The target is an Abi family protein from Streptococcus suis. The site lies mostly along one helix, where hydrophobic side chains are interspersed with charged ones.

Target sequence: MSSFSHKSFEEQVALLESRGMLFSGEQDKKKAEQKLSIISYYKLKEFARPFSKIVTVDGVRQINYQNTPFKKITVRYYQDKRLRLHLLDALEDIEVALKPKK

Starting design, an 89-residue helical minibinder: MSMSKEELREKIKEAIELFVEYVSILDPSQAKKTFEEIKRLLERLGGTSIASLVSELATIAFDFKESGKFSKELIDELADETLESLEKQ

The two are predicted to dock like this:
Amino acid sequence: MSSFSHKSFEEQVALLESRGMLFSGEQDKKKAEQKLSIISYYKLKEFARPFSKIVTVDGVRQINYQNTPFKKITVRYYQDKRLRLHLLDALEDIEVALKPKK
Amino acid sequence: MSMSKEELREKIKEAIELFVEYVSILDPSQAKKTFEEIKRLLERLGGTSIASLVSELATIAFDFKESGKFSKELIDELADETLESLEKQ
């Protein structure tokens, strides 16, 4: 652990909160830690980007998540994941039907 | 066991509905990126005609999003038109 430079899930939640992500108390933060252990931090930031803006704090530009609830981000992540699987499944069925090897 | 014409039509209709749902639920720029990623994946796997279908379905979905008019009758018509187009290829 000490030989790797990375943030713990608790530290990741603290970072998100400091940048304007909204958490409803300690239980919500613990659930977020669990979600971050399953969803990479970088993937979660990708889905959070539509709710973000660039702000300047003490002369430094940084991302602010504008009090967006963390749960809103994970809901969208799983909606995307489920729909992608259904899209690919439907397209594969059509592709098989279109092959000339009949 | 090849898919019947009726089964293929229903699968095309299902695909139209899924693309429309995806665009309606997620941010339009994310949806466009996803459709391009799926198209590229299918092209790499050798599915050039199915990749063309992805572009067509994406167009349909964004047209529905822009117009705000989602009806089962229109989806049925588009599924018929799509099937006819694919059969001519």

All the structures and outcomes here are computed, not measured. Each mutant is built on the working design, initially the starting sequence, and replaces it only if predicted to bind better.

The first mutant has proline in place of Ile38, a binder helix 2 residue resting against the target's Leu87 and Leu88. The predicted outcome is a large loss of binding. No reliable bound structure emerges, probably because proline both disrupts the helix and removes hydrophobic surface.

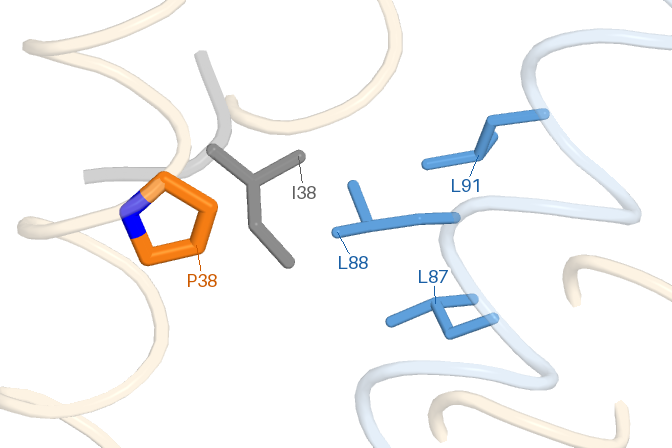
Proline (orange) in place of Ile38 (gray), with target Leu87, Leu88 and Leu91 (blue). Throughout, dashed lines are the polar contacts of just the one model drawn; only those that persist from model to model count as bonds in the text.

Next comes tryptophan in place of Leu8, which touches the target's Ile94 and Ala97 from helix 1. This mutant's affinity is estimated to be far lower than the working design's. Its placement is uncertain, but the indole may be too big for a space that fits leucine.

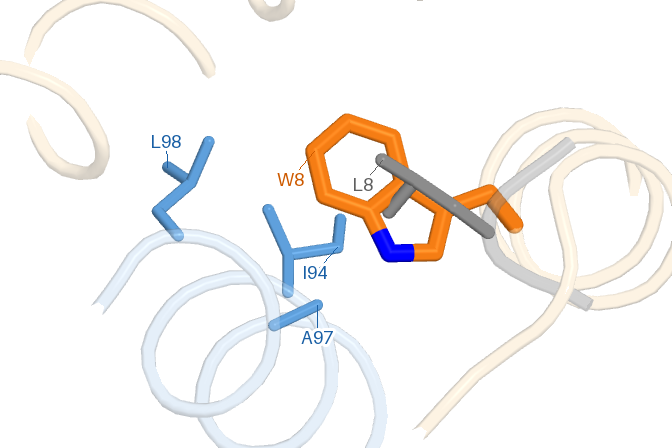
Tryptophan in place of Leu8, with target Ile94, Ala97 and Leu98.

Back beside the target's Leu87 and Leu88, valine goes in place of Ile38. As a result, predicted affinity decreases. Again there is no dependable complex. Valine is just one carbon smaller, so side-chain reach may matter here, along with helix stability.

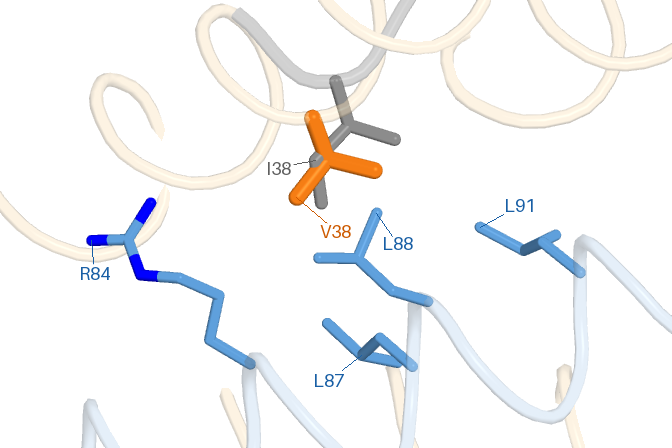
Valine in place of Ile38, with target Arg84, Leu87, Leu88 and Leu91.

In helix 4, isoleucine takes the place of Leu86, which leans on the target's Leu98. Binding is expected to hold. Isoleucine keeps that contact, suggesting either shape will do, and the working design retains leucine.

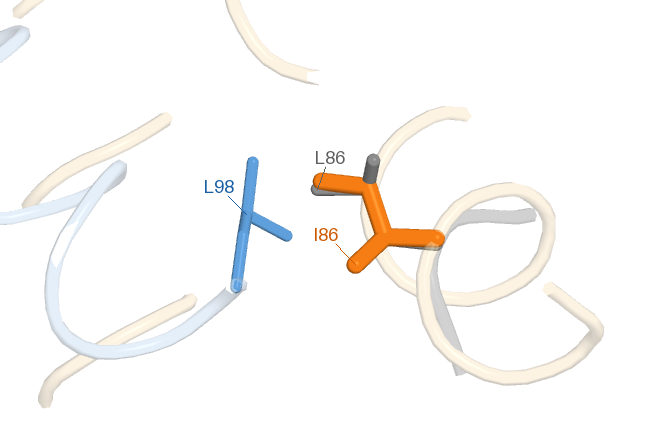
Isoleucine in place of Leu86, with target Leu98.

Another helix 2 mutant has lysine in place of Thr34, which touches and hydrogen-bonds to the target's Arg84. In the model, it grips about as tightly. Lysine forms salt bridges with the target's Glu46 and Asp80 but brings positive charge near Arg84. These effects plausibly cancel, and threonine stays.

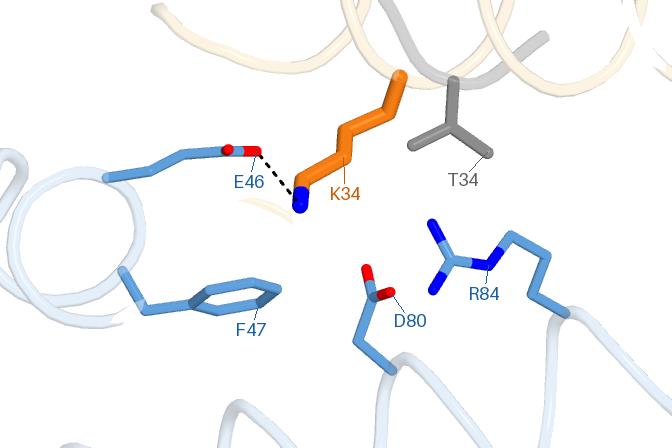
Lysine in place of Thr34, with target Glu46, Phe47, Asp80 and Arg84.

Three changes come together next: methionine in place of Leu18, alanine in place of Ile50 and lysine in place of Leu53. Leu18, in helix 1, meets the target's His86 and Leu87. In helix 3, Ile50 covers the target's Leu91, Ile94 and Glu95, and Leu53 shares Ile94. The set is predicted to reduce affinity sharply. It yields no credible complex, perhaps because a small residue and a charged one cover this hydrophobic patch poorly, though no single change can be blamed.

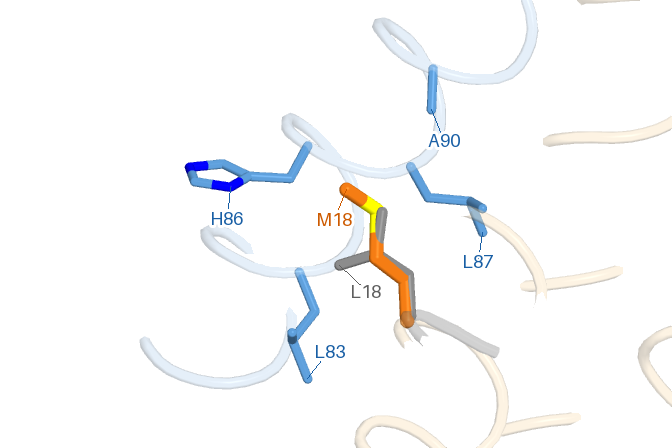
Methionine in place of Leu18, with target Leu83, His86, Leu87 and Ala90.

Asparagine in place of Leu18 is then combined with valine in place of Tyr22 and glutamine in place of Leu26. One turn along from Leu18, Tyr22 hydrogen-bonds to the target's Asp80 and lies against Leu83 and Leu87, while the binder's loop residue Leu26 touches target Arg76 and Asp80. The computed outcome is a heavy loss of binding. The binder finds no convincing position, likely because so much nonpolar surface goes at once.

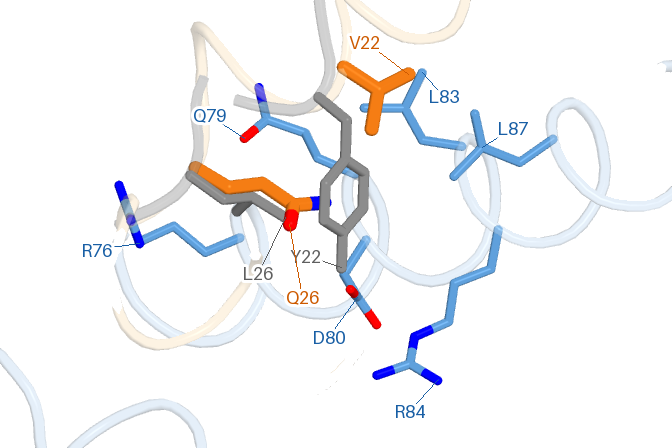
Valine in place of Tyr22 and glutamine in place of Leu26, overlaid on the earlier pose, with target Arg76, Asp80, Leu83 and Leu87.

The next mutant has tyrosine in place of Met3, histidine in place of Lys11 and tyrosine in place of Leu18. On the target, the old residues respectively touch Ala97, form a salt bridge with Asp93, and contact His86 and Leu87. Estimated affinity is close to the working design's, so none is kept. Tyr3 only grazes Ala97, His11 rests on Asp93 and Ile94 without the salt bridge, and Tyr18 retains just His86. That bridge seems dispensable, at least in this combination.

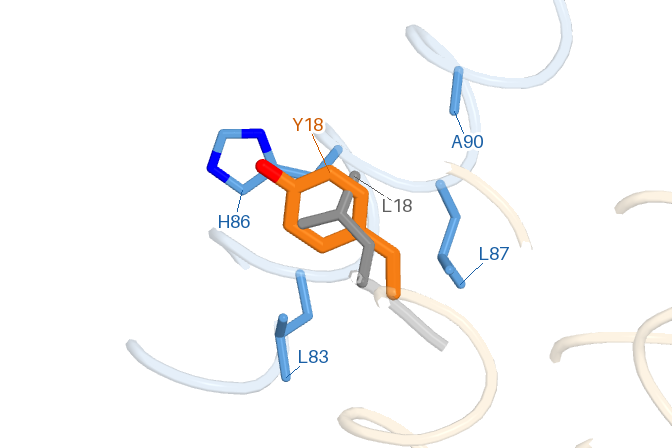
Tyrosine in place of Leu18, with target Leu83, His86, Leu87 and Ala90.

Now take arginine in place of Glu37, leucine in place of Ile38 and proline in place of Ile50. Glu37 forms a salt bridge with the target's Arg84, and the two isoleucines cover the target's Leu87, Leu88, Leu91 and Ile94. With these changes, modelled affinity drops steeply. No trustworthy complex results. Charge repulsion, altered packing and a proline in helix 3 could each contribute.

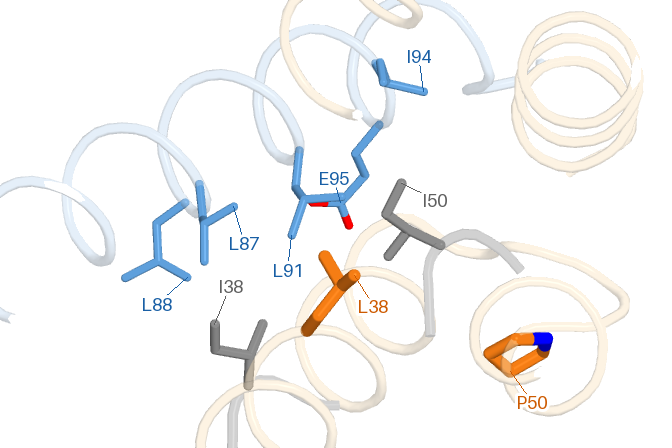
Proline in place of Ile50 and leucine in place of Ile38, overlaid on the earlier pose, with target Leu87, Leu88, Leu91, Ile94 and Glu95.

In the loop after helix 1, phenylalanine goes in place of Leu26, the neighbour of target Arg76 and Asp80. The model expects binding to rise substantially. The ring keeps both contacts and also reaches the target's Phe47, so aromatic packing is a likely reason. Elsewhere, the binder's Leu41 and Leu42 settle onto target Leu88, although Tyr22 loses target Leu87. This mutant becomes the working design.

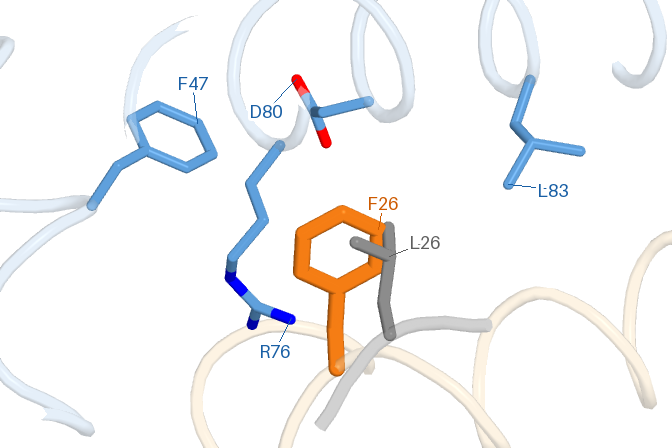
Phenylalanine in place of Leu26, with target Phe47, Arg76, Asp80 and Leu83.

On that background, tryptophan goes in place of Glu21, which lies against the target's Leu83 from helix 1. This form is predicted to grip far less tightly. It cannot be placed reliably, and the bulky ring may not fit where a flexible glutamate does.

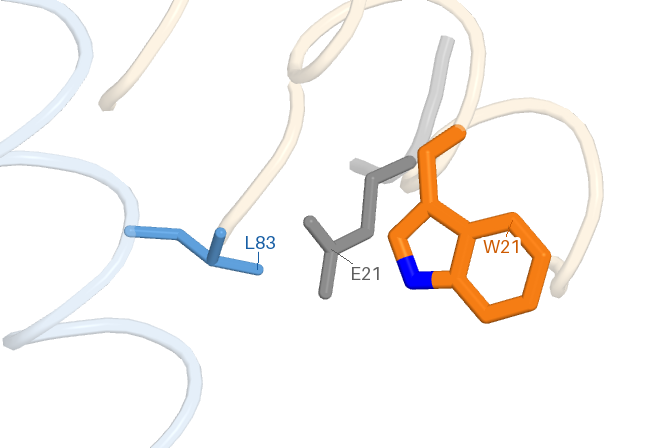
Tryptophan in place of Glu21, overlaid on the earlier pose, with target Leu83.

Then comes isoleucine in place of Leu42, a helix 2 residue now contacting the target's Leu88 and Leu91. The change is predicted to reduce affinity greatly. Isoleucine merely brushes Leu91, while the binder's Phe19 and Ile38 lose target Leu91 and Leu88, respectively. Branching nearer the backbone apparently unsettles the surrounding hydrophobic cluster.

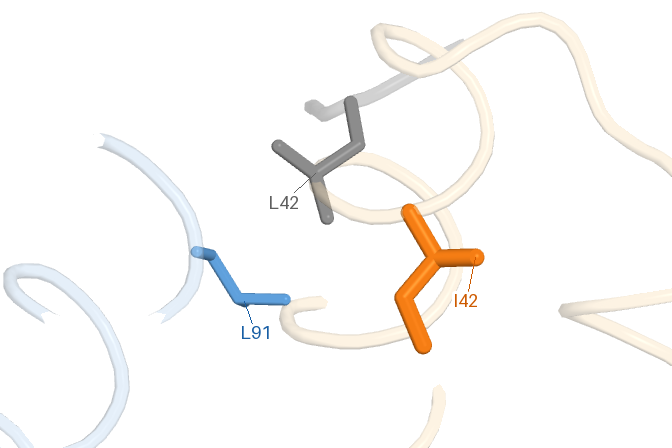
Isoleucine in place of Leu42, with the old binder overlaid on the new pose beside target Leu91.

Another triple mutant has valine in place of Ala15, phenylalanine in place of Gly47 and valine in place of Ile50. Ala15, in helix 1, scarcely reaches the target's Leu87, Ala90 and Ile94. The loop residue Gly47 skims target Glu95, and Ile50 sits on target Leu91 and Glu95. The predicted outcome is a gain in binding, and all three join the working design. Val15 nestles against target Ala90, Leu91 and Ile94, and the binder's new Phe47 lies across target Glu92 and Glu95. Val50 adds target Ile94 and a backbone hydrogen bond to Glu95. Filling underused space probably outweighs a few contacts lost elsewhere, but the credit cannot be divided.

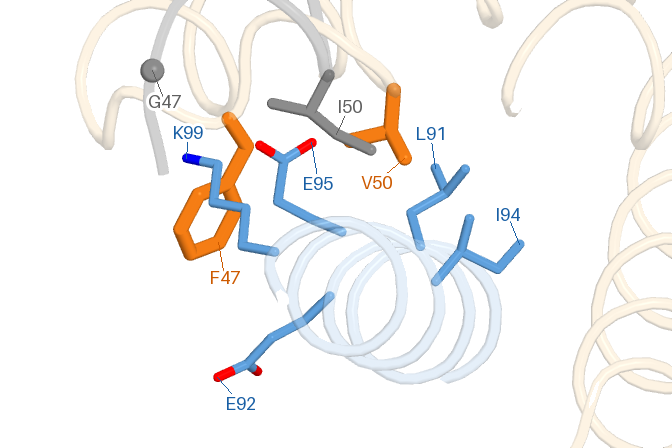
Valine in place of Ile50 and phenylalanine in place of Gly47, with target Leu91, Glu92, Ile94 and Glu95.

Proline in place of Met3 is next tried with arginine in place of Lys11 and histidine in place of Phe26. Met3 touches target Ala97, Lys11 pairs with target Asp93, and Phe26 meets the target's Phe47, Arg76, Gln79 and Asp80. Affinity is estimated to be much lower than the working design's. Pro3 and Arg11 preserve the old contacts, while His26 keeps target Phe47 and hydrogen-bonds to Asp80 but gives up Arg76 and Gln79. The smaller, more polar ring is a suspect, although it is not tested alone.

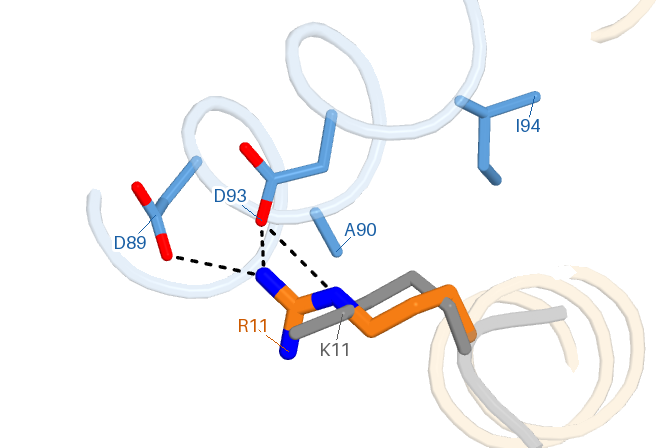
Arginine in place of Lys11, with target Asp89, Ala90, Asp93 and Ile94.

A further mutant carries leucine in place of Glu14, phenylalanine in place of Tyr22 and tyrosine in place of Val50. Glu14 and Tyr22 hydrogen-bond to the target's His86 and Asp80, respectively, and Val50 fits against target Leu91, Ile94 and Glu95. As a result of the changes, computed affinity falls a long way. No clear binding arrangement remains, which could reflect the missing hydrogen bonds, crowding at position 50, or both.

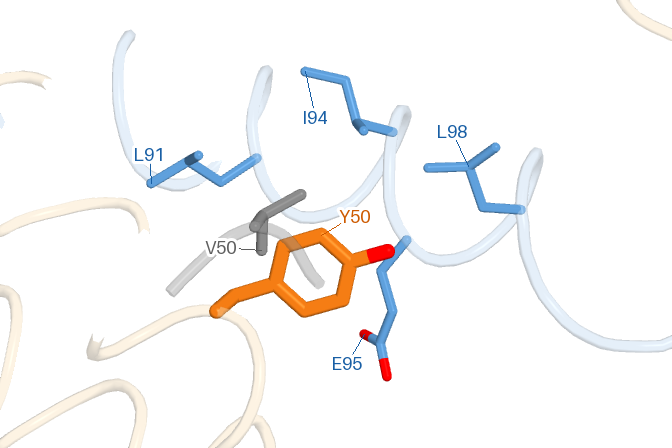
Tyrosine in place of Val50, with target Leu91, Ile94, Glu95 and Leu98.

At the binder's N-terminus, serine goes in place of Met1, which makes only glancing contact with target Val96. The model expects binding to hold. Ser1 has no consistent partner, though neighbouring Ser2 now touches target Lys101. Position 1 probably contributes little, and methionine stays.

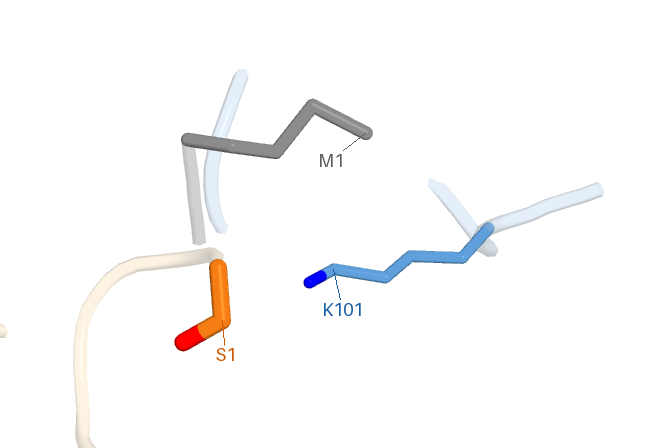
Serine in place of Met1, with the old binder overlaid on the new pose beside target Lys101.

The best design overall carries Val15, Phe26, Phe47 and Val50. It is predicted to bind far better than the starting design, with moderate confidence in the modelled interface.

Final sequence: MSMSKEELREKIKEVIELFVEYVSIFDPSQAKKTFEEIKRLLERLGFTSVASLVSELATIAFDFKESGKFSKELIDELADETLESLEKQ

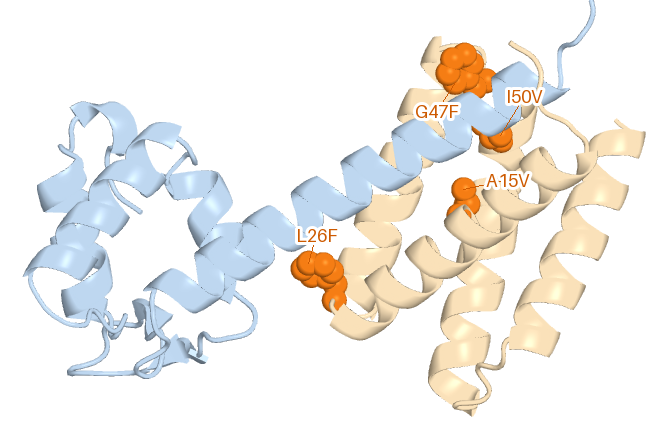
The final complex, with the target pale blue, the binder pale orange and side chains that differ from the start as orange spheres.

For this target, the predictions favor closely fitted aliphatic side chains over its Leu87, Leu88, Leu91 and Ile94, supplied by the binder's Leu8, Val15, Ile38, Leu42 and Val50. The clearest single gain comes from phenylalanine at binder position 26, reaching the target's Phe47. A second phenylalanine at binder position 47 is supported only together with the two valines. Around this core, the favored design keeps polar partners, with binder Glu14, Tyr22 and Lys33 meeting target His86, Asp80 and Glu46, respectively, and binder Thr34 and Glu37 sharing target Arg84.

The predictions argue against proline or valine at binder position 38, isoleucine at 42, and tryptophan at 8 or 21. They also disfavor combinations that make the hydrophobic contacts at 26, 50 and 53 polar or much smaller. Near the target's leucines, shape appears to matter as much as hydrophobicity.